# Shaping a minibinder against an L7Ae family protein

Let's begin with a single leucine. It sits on a helix beside two glycines, which have no side chains to cover it. It belongs to our target, a ribosomal L7Ae/L30e/S12e/Gadd45 family protein from Dielma fastidiosa.

Here is the target: MNNKAMGLLGLAARARKVISGEGVLTSIQNGSAKLVLIASDASENTKKKYVDKCTYYNVEFDFVETSAELNQAMGTFNRKVIAVADEGFAKNLHTCLKG

And here is our starting minibinder, 94 residues long: SSEGVEVVNKVFRKYEKNEEFFELLVEAVDLLDADLIDLLFEFLKNLVDAESAEEKRKAVETFTKAIKKKVGDPEKAKKISEILKEFLEVLLKQ

Here is the predicted structure of the unmutated complex.
């Protein structure tokens, strides 16, 4: 994850626009998730679950290489999947990830 | 590189009690294209170092001028300028 993407994700987390843990699935289902980030080092079952849910509910998603860089950007630990709940943050973050 | 993360951490420490600051930040990000995000990080970097009202005003003016130069849509430029005026008000209360 590049410097802009890490900084932007950290800003989104501090602005309380990042959903993690149990709330991620609900946010996909109700449309508040604007971008879902999945760590590539998550289990294959976890990756398949969230790809299938995002596809079904027509929610954008992308992969980050490791959960470590995801958690470093947000100042958390043990997060494998998160949702960005703001269109502006999501749009800009998605563009930065498509390097 | 962790430069962007370092800037964010410094901004958080300085403004963490200021909910209006982060609300305005979200509004500004919603209007900025990805190629303009570097200007936002420069602005935040300048705010970390700004102590006086004049330094805060100058940081906002520098960002406003840079945005107006790159944003072609007059309505979008006007909206961004209005948000930045609110930023300055919030910064001067800090």

All the structures and binding outcomes we'll discuss are computed, not measured in an experiment.

That leucine is target Leu11, and the binder surrounds it with Val8, Leu25, Phe41 and Leu44. The binder's first helix also reaches target Met6 and Arg14, its second covers target Phe89, and its third meets target Lys4 and Asn92. A script picks the substitutions, always applying them to the best design so far.

## Phe41Ile

The Phe41Ile variant should, by prediction, bind less tightly than the starting design. In the binder's third helix, Phe41 lies against target Gly7 and Leu11. With isoleucine, no reliable complex emerges. Perhaps a short, branched side chain cannot cover the glycine as a flat ring does. We keep phenylalanine.

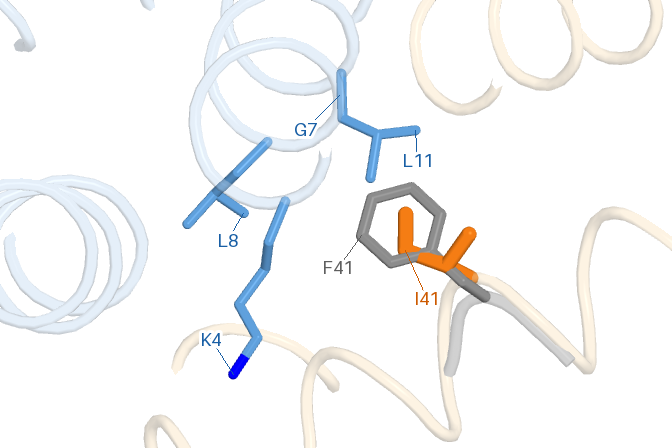
Phe41Ile near target Gly7 and Leu11, with the old side chain gray, the new one orange and target residues blue. The close-ups each come from a single predicted structure, whose polar contacts are dashed; the text follows the consensus of the predictions, so the two can differ.

## Phe22Met and Phe41Tyr

Phe22Met with Phe41Tyr likely leaves predicted complex formation about the same. Binder Met22 gains a contact with target Ala15. Binder Tyr41 stays on target Gly7 and hydrogen-bonds to the backbone of target Lys4 and Leu8, but both it and binder Leu25 lose target Leu11. Gains and losses may cancel, and we carry neither substitution forward.

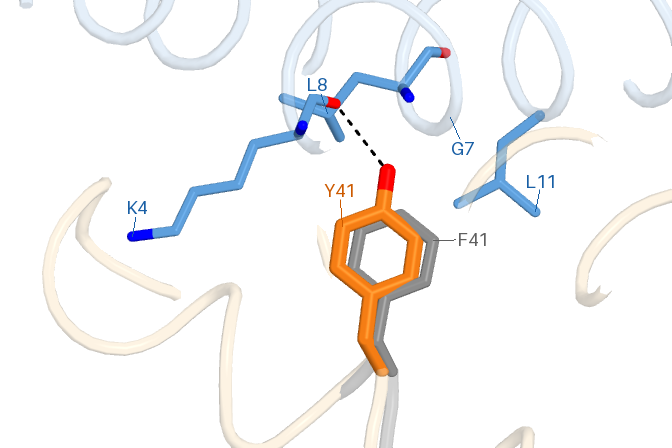
Phe41Tyr beside target Lys4, Gly7, Leu8 and Leu11.

## Val29Phe and Leu32Asn

By the model's reckoning, Val29Phe with Leu32Asn makes a weaker binder than the starting design. Binder Val29 normally rests on target Phe89, and both original residues hydrogen-bond through their backbones to target Asn92. The variant cannot be placed with confidence. Crowding at position 29 is plausible, though either substitution could be responsible. Both are dropped.

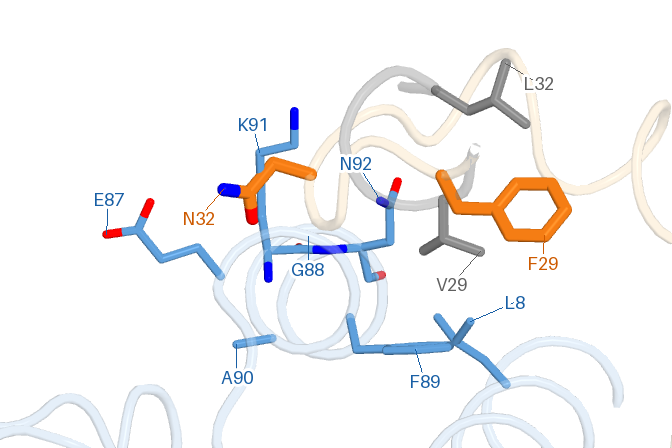
Val29Phe and Leu32Asn, laid onto the earlier pose, near target Gly88, Phe89 and Asn92.

## Phe41Glu and Leu44Val

In this model, Phe41Glu with Leu44Val appears to leave the binder worse at binding, with no dependable pose. Both original residues touch target Leu11. Putting a charge on that greasy patch while shortening its neighbor is probably costly, so we stay with the starting design.

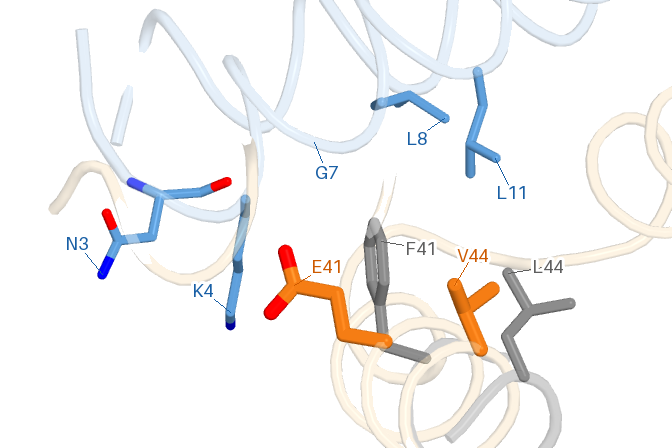
Phe41Glu and Leu44Val near target Gly7, Leu8 and Leu11.

## Val26Thr and Ala34Val

The variant with Val26Thr and Ala34Val is expected to bind more tightly, and becomes the best design so far. Binder position 26, in the second helix, still touches target Lys17 and Phe89. Position 34, in the third, still meets target Asn92 and Thr95. These unchanged contacts don't explain the gain.

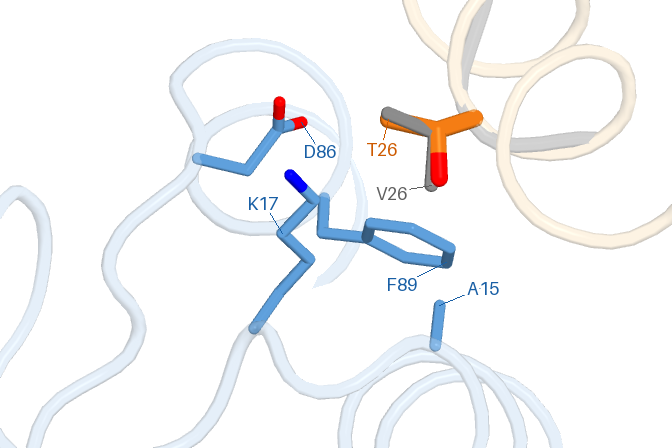
Val26Thr among target Ala15, Lys17, Asp86 and Phe89.

## Ser2Thr and Glu3Leu

Ser2Thr with Glu3Leu likely has little effect on modelled complex formation. At the binder's N-terminus, Ser2 grazes target Asn3 and Gln72, and the Glu3 backbone hydrogen-bonds to that same asparagine. Neither replacement holds a lasting contact, suggesting these interactions contribute little. Neither is kept.

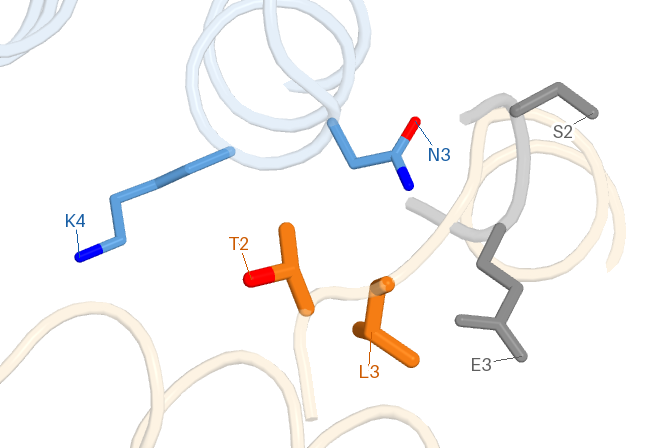
Ser2Thr and Glu3Leu near target Asn3 and Lys4, with the old binder laid onto the new pose.

## Glu19Asp and Thr26Tyr

The model reckons that Glu19Asp with Thr26Tyr gives a far weaker binder than the best design so far. Beforehand, binder Glu19 forms a salt bridge with target Arg16, and binder Thr26 sits against target Lys17 and Phe89. Afterward, the binder's placement is uncertain. Aspartate may be too short, tyrosine too bulky, or both. We discard the pair.

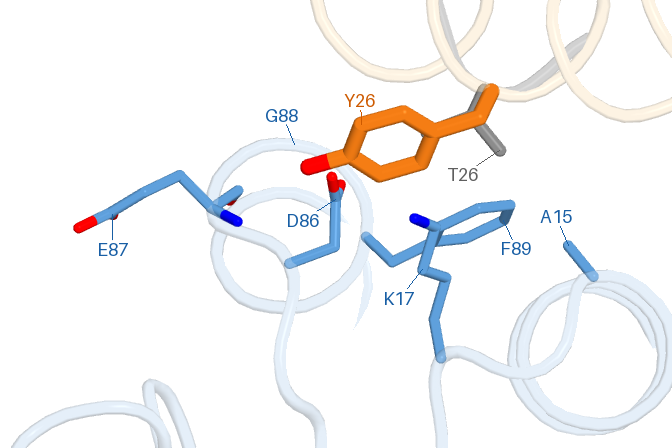
Thr26Tyr, laid onto the earlier pose, near target Lys17, Asp86 and Phe89.

## Phe12Gln and Phe22Tyr

In this model, Phe12Gln with Phe22Tyr appears to make the binder better at binding. Both positions keep touching target Arg14, position 22 keeps target Ala15, and binder Val8 now reaches the arginine too. More polar side chains may suit this charged neighborhood, though we cannot divide the credit. Both go forward.

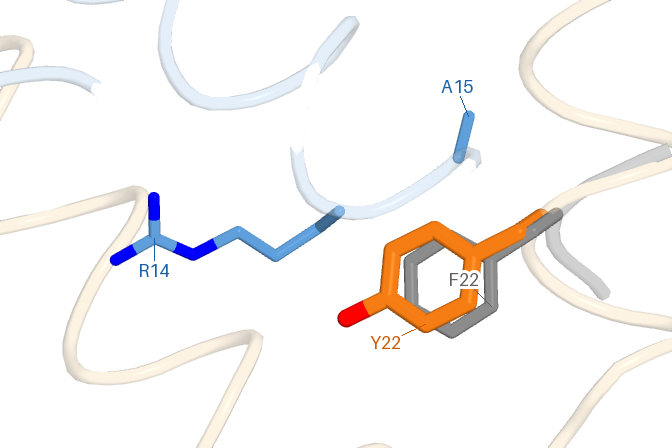
Phe22Tyr beside target Arg14 and Ala15.

## Gln12Trp and Val29Leu

The variant with Gln12Trp and Val29Leu is predicted to bind far less tightly than the best design so far. Binder Trp12 still contacts target Arg14. Binder Leu29 keeps target Phe89 but loses target Gly88 and the backbone hydrogen bond to target Asn92. Again a larger residue at 29 may push the helices apart, although tryptophan could share the blame. Neither stays.

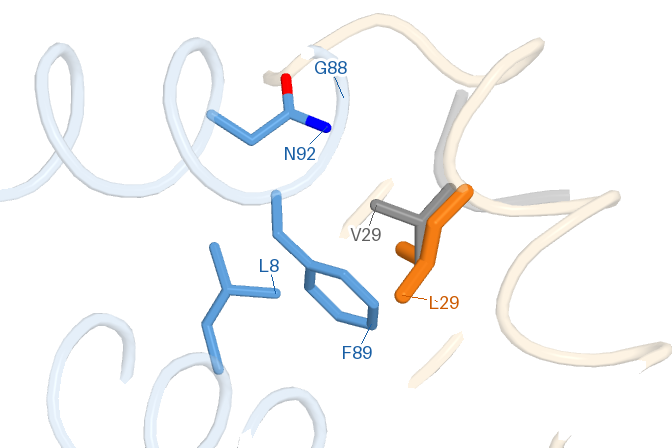
Val29Leu among target Leu8, Gly88, Phe89 and Asn92.

## Gly4Pro

Gly4Pro likely favors complex formation in the model. Glycine, at the start of the binder's first helix, only brushes target Asn3 and Gly7. Proline settles against target Asn3 and Lys4, although binder Leu25 loses target Leu11. Proline often suits a helix's first turn, and may both stiffen it and add contact surface. We keep it.

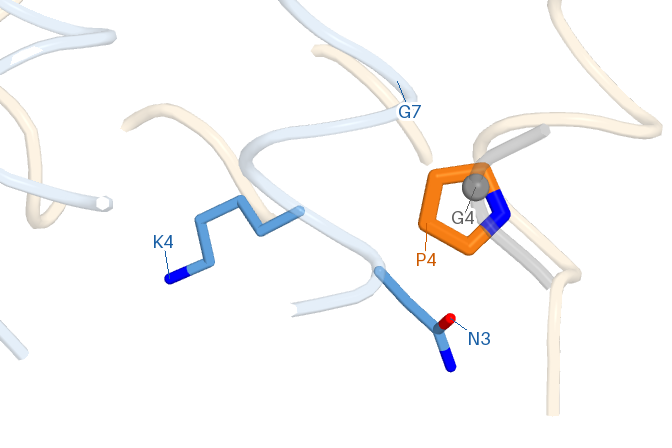
Gly4Pro beside target Asn3, Lys4 and Gly7.

## Val5Phe and Gln12Arg

By the model's reckoning, Val5Phe with Gln12Arg makes a stronger binder than the best design so far. Where valine touches only target Met6, binder Phe5 also covers target Gly7, Gln72 and Ala73, and its backbone hydrogen-bonds to target Asn3.

Binder Arg12 stays against target Arg14, which trades contacts with binder Val8 and Asn9 for a backbone hydrogen bond from binder Glu16 and a salt bridge with binder Glu19. Binder Leu32 loses its bond to target Asn92. The ring's wider reach and this rearrangement may each help, and both substitutions stay.

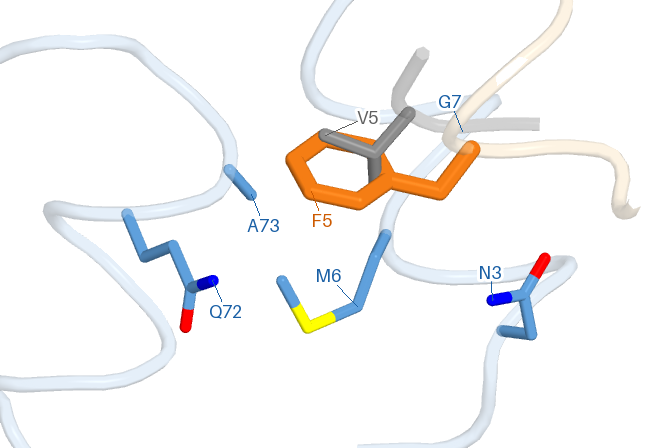
Val5Phe among target Asn3, Met6, Gly7, Gln72 and Ala73.

## Val8Ser and Asp30Asn

In this model, Val8Ser with Asp30Asn appears to improve binding. Binder Ser8 keeps touching target Gly7 and Leu11 and adds a hydrogen bond to the glycine's exposed backbone. Binder Asn30 replaces a close approach of like charges with a hydrogen bond to target Asp86.

Elsewhere, binder Val11 gains target Leu11 as binder Leu44 loses it, and binder Arg12 reaches target Gly10 and the Ala73 backbone. Either substitution could explain the gain, and we adopt both.

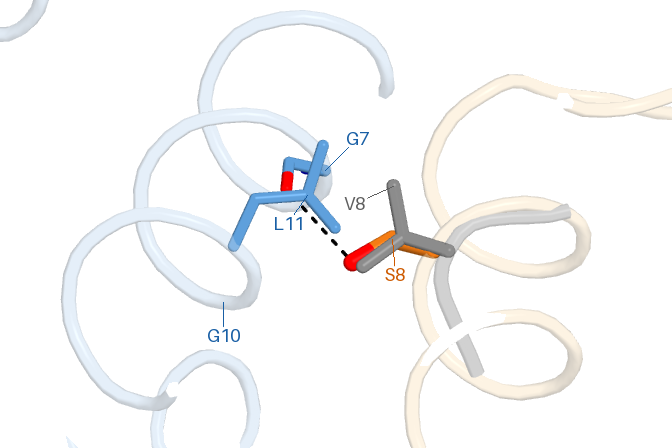
Val8Ser beside target Gly7, Gly10 and Leu11.

## Tyr22Arg

The Tyr22Arg variant should bind far less tightly than the best design so far, the model predicts. Binder Arg22 retains target Arg14 and Ala15 but brings its positive charge close to target Arg16. Binder Ser8 and Arg12 also lose their hydrogen bonds to target Gly7 and Ala73. Repulsion probably unsettles the interface, and tyrosine stays.

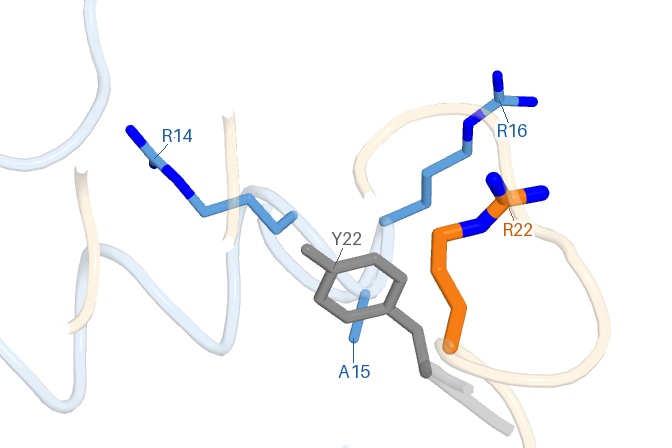
Tyr22Arg beside target Arg14, Ala15 and Arg16.

## Glu3Ser and Gly72Lys

Glu3Ser with Gly72Lys likely leaves computed complex formation about unchanged. Binder position 3 touches target Asn3 either way, while binder Phe5 adjusts its hold on that residue. Binder position 72, in a loop, has no persistent target contact before or after. Neither substitution goes forward.

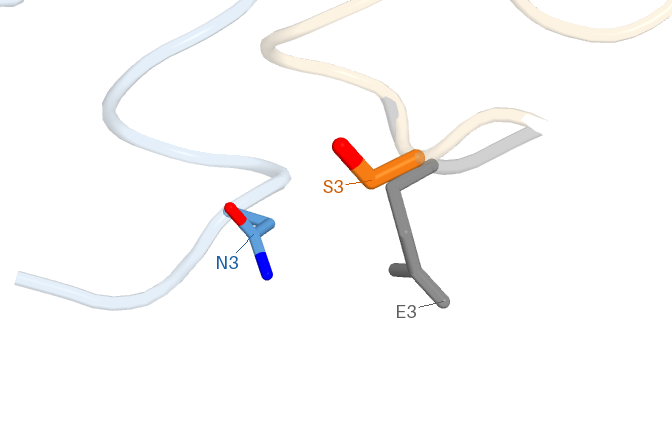
Glu3Ser beside target Asn3.

## Glu55Asp

By the model's reckoning, the Glu55Asp variant is about as good a binder as the best design so far. Neither residue engages the target from the binder's fourth helix, and the charge is preserved. We retain glutamate.

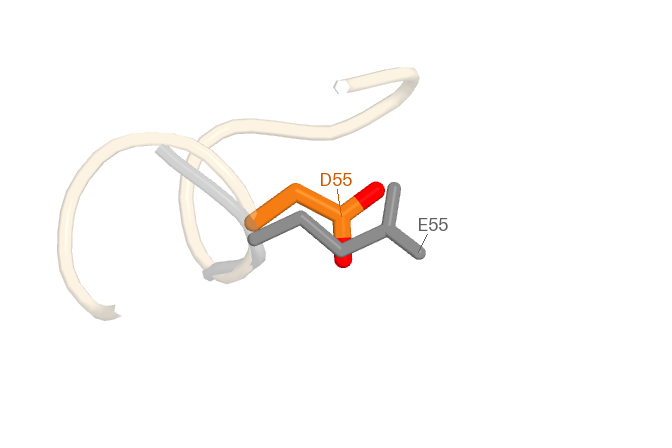
Glu55Asp, with no target residue close enough to draw.

## Phe5Met and Arg12Ala

In this model, Phe5Met with Arg12Ala appears to leave the binder worse at binding. Binder Met5 keeps target Met6 and Gln72 but gives up target Gly7 and Ala73. Binder Ala12 lacks arginine's hydrogen bonds to the backbone of target Gly10, Ala73 and Met74, and binder Glu16 and Glu19 lose their bonds to target Arg14. Lost reach at either position could matter, so we drop both.

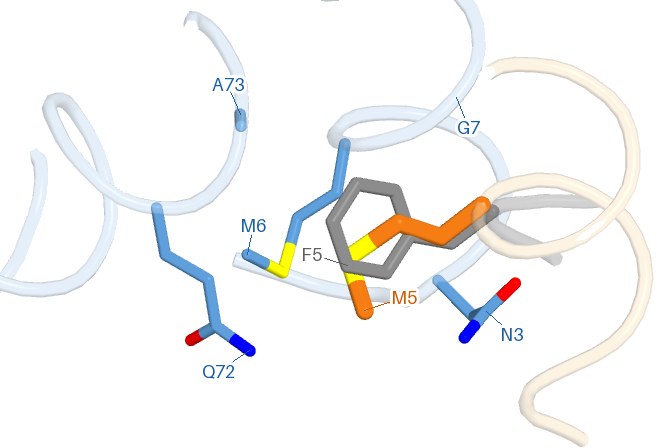
Phe5Met among target Asn3, Met6, Gly7, Gln72 and Ala73.

## What this target wants

The best design overall is the one completed by Val8Ser and Asp30Asn. Relative to the start, it also carries Gly4Pro, Val5Phe, Phe12Arg, Phe22Tyr, Val26Thr and Ala34Val. It is predicted to bind far better, with a confidently modelled interface.

Here is its sequence: SSEPFEVSNKVRRKYEKNEEFYELLTEAVNLLDVDLIDLLFEFLKNLVDAESAEEKRKAVETFTKAIKKKVGDPEKAKKISEILKEFLEVLLKQ

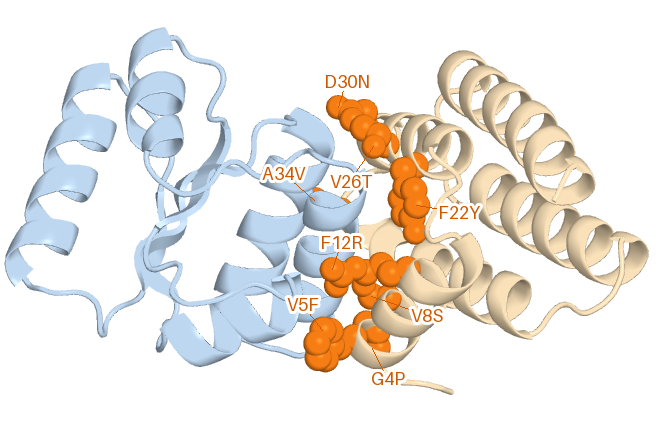
The final complex, with the target pale blue, the binder pale orange and side chains that differ from the start as orange spheres.

So what should you take away? The predictions favor hydrophobic cover for target Leu11, supplied by binder Val11, Leu25 and an aromatic ring at 41. Along the binder's first helix, they favor proline at 4, a broad ring at 5, and side chains that hydrogen-bond to exposed target backbone: small serine at 8 and long arginine at 12.

Near target Arg14 and Arg16, they favor binder glutamate at 19 and an uncharged residue such as tyrosine at 22. Along the target stretch from Asp86 to Thr95, they favor compact binder residues at 26, 29 and 34 and a neutral amide at 30.

They disfavor a positive charge at binder position 22, losing the ring at 41, and probably extra bulk at 26 or 29. Hold the lessons from paired substitutions more loosely: among these interface positions, only 4, 22 and 41 are ever changed alone.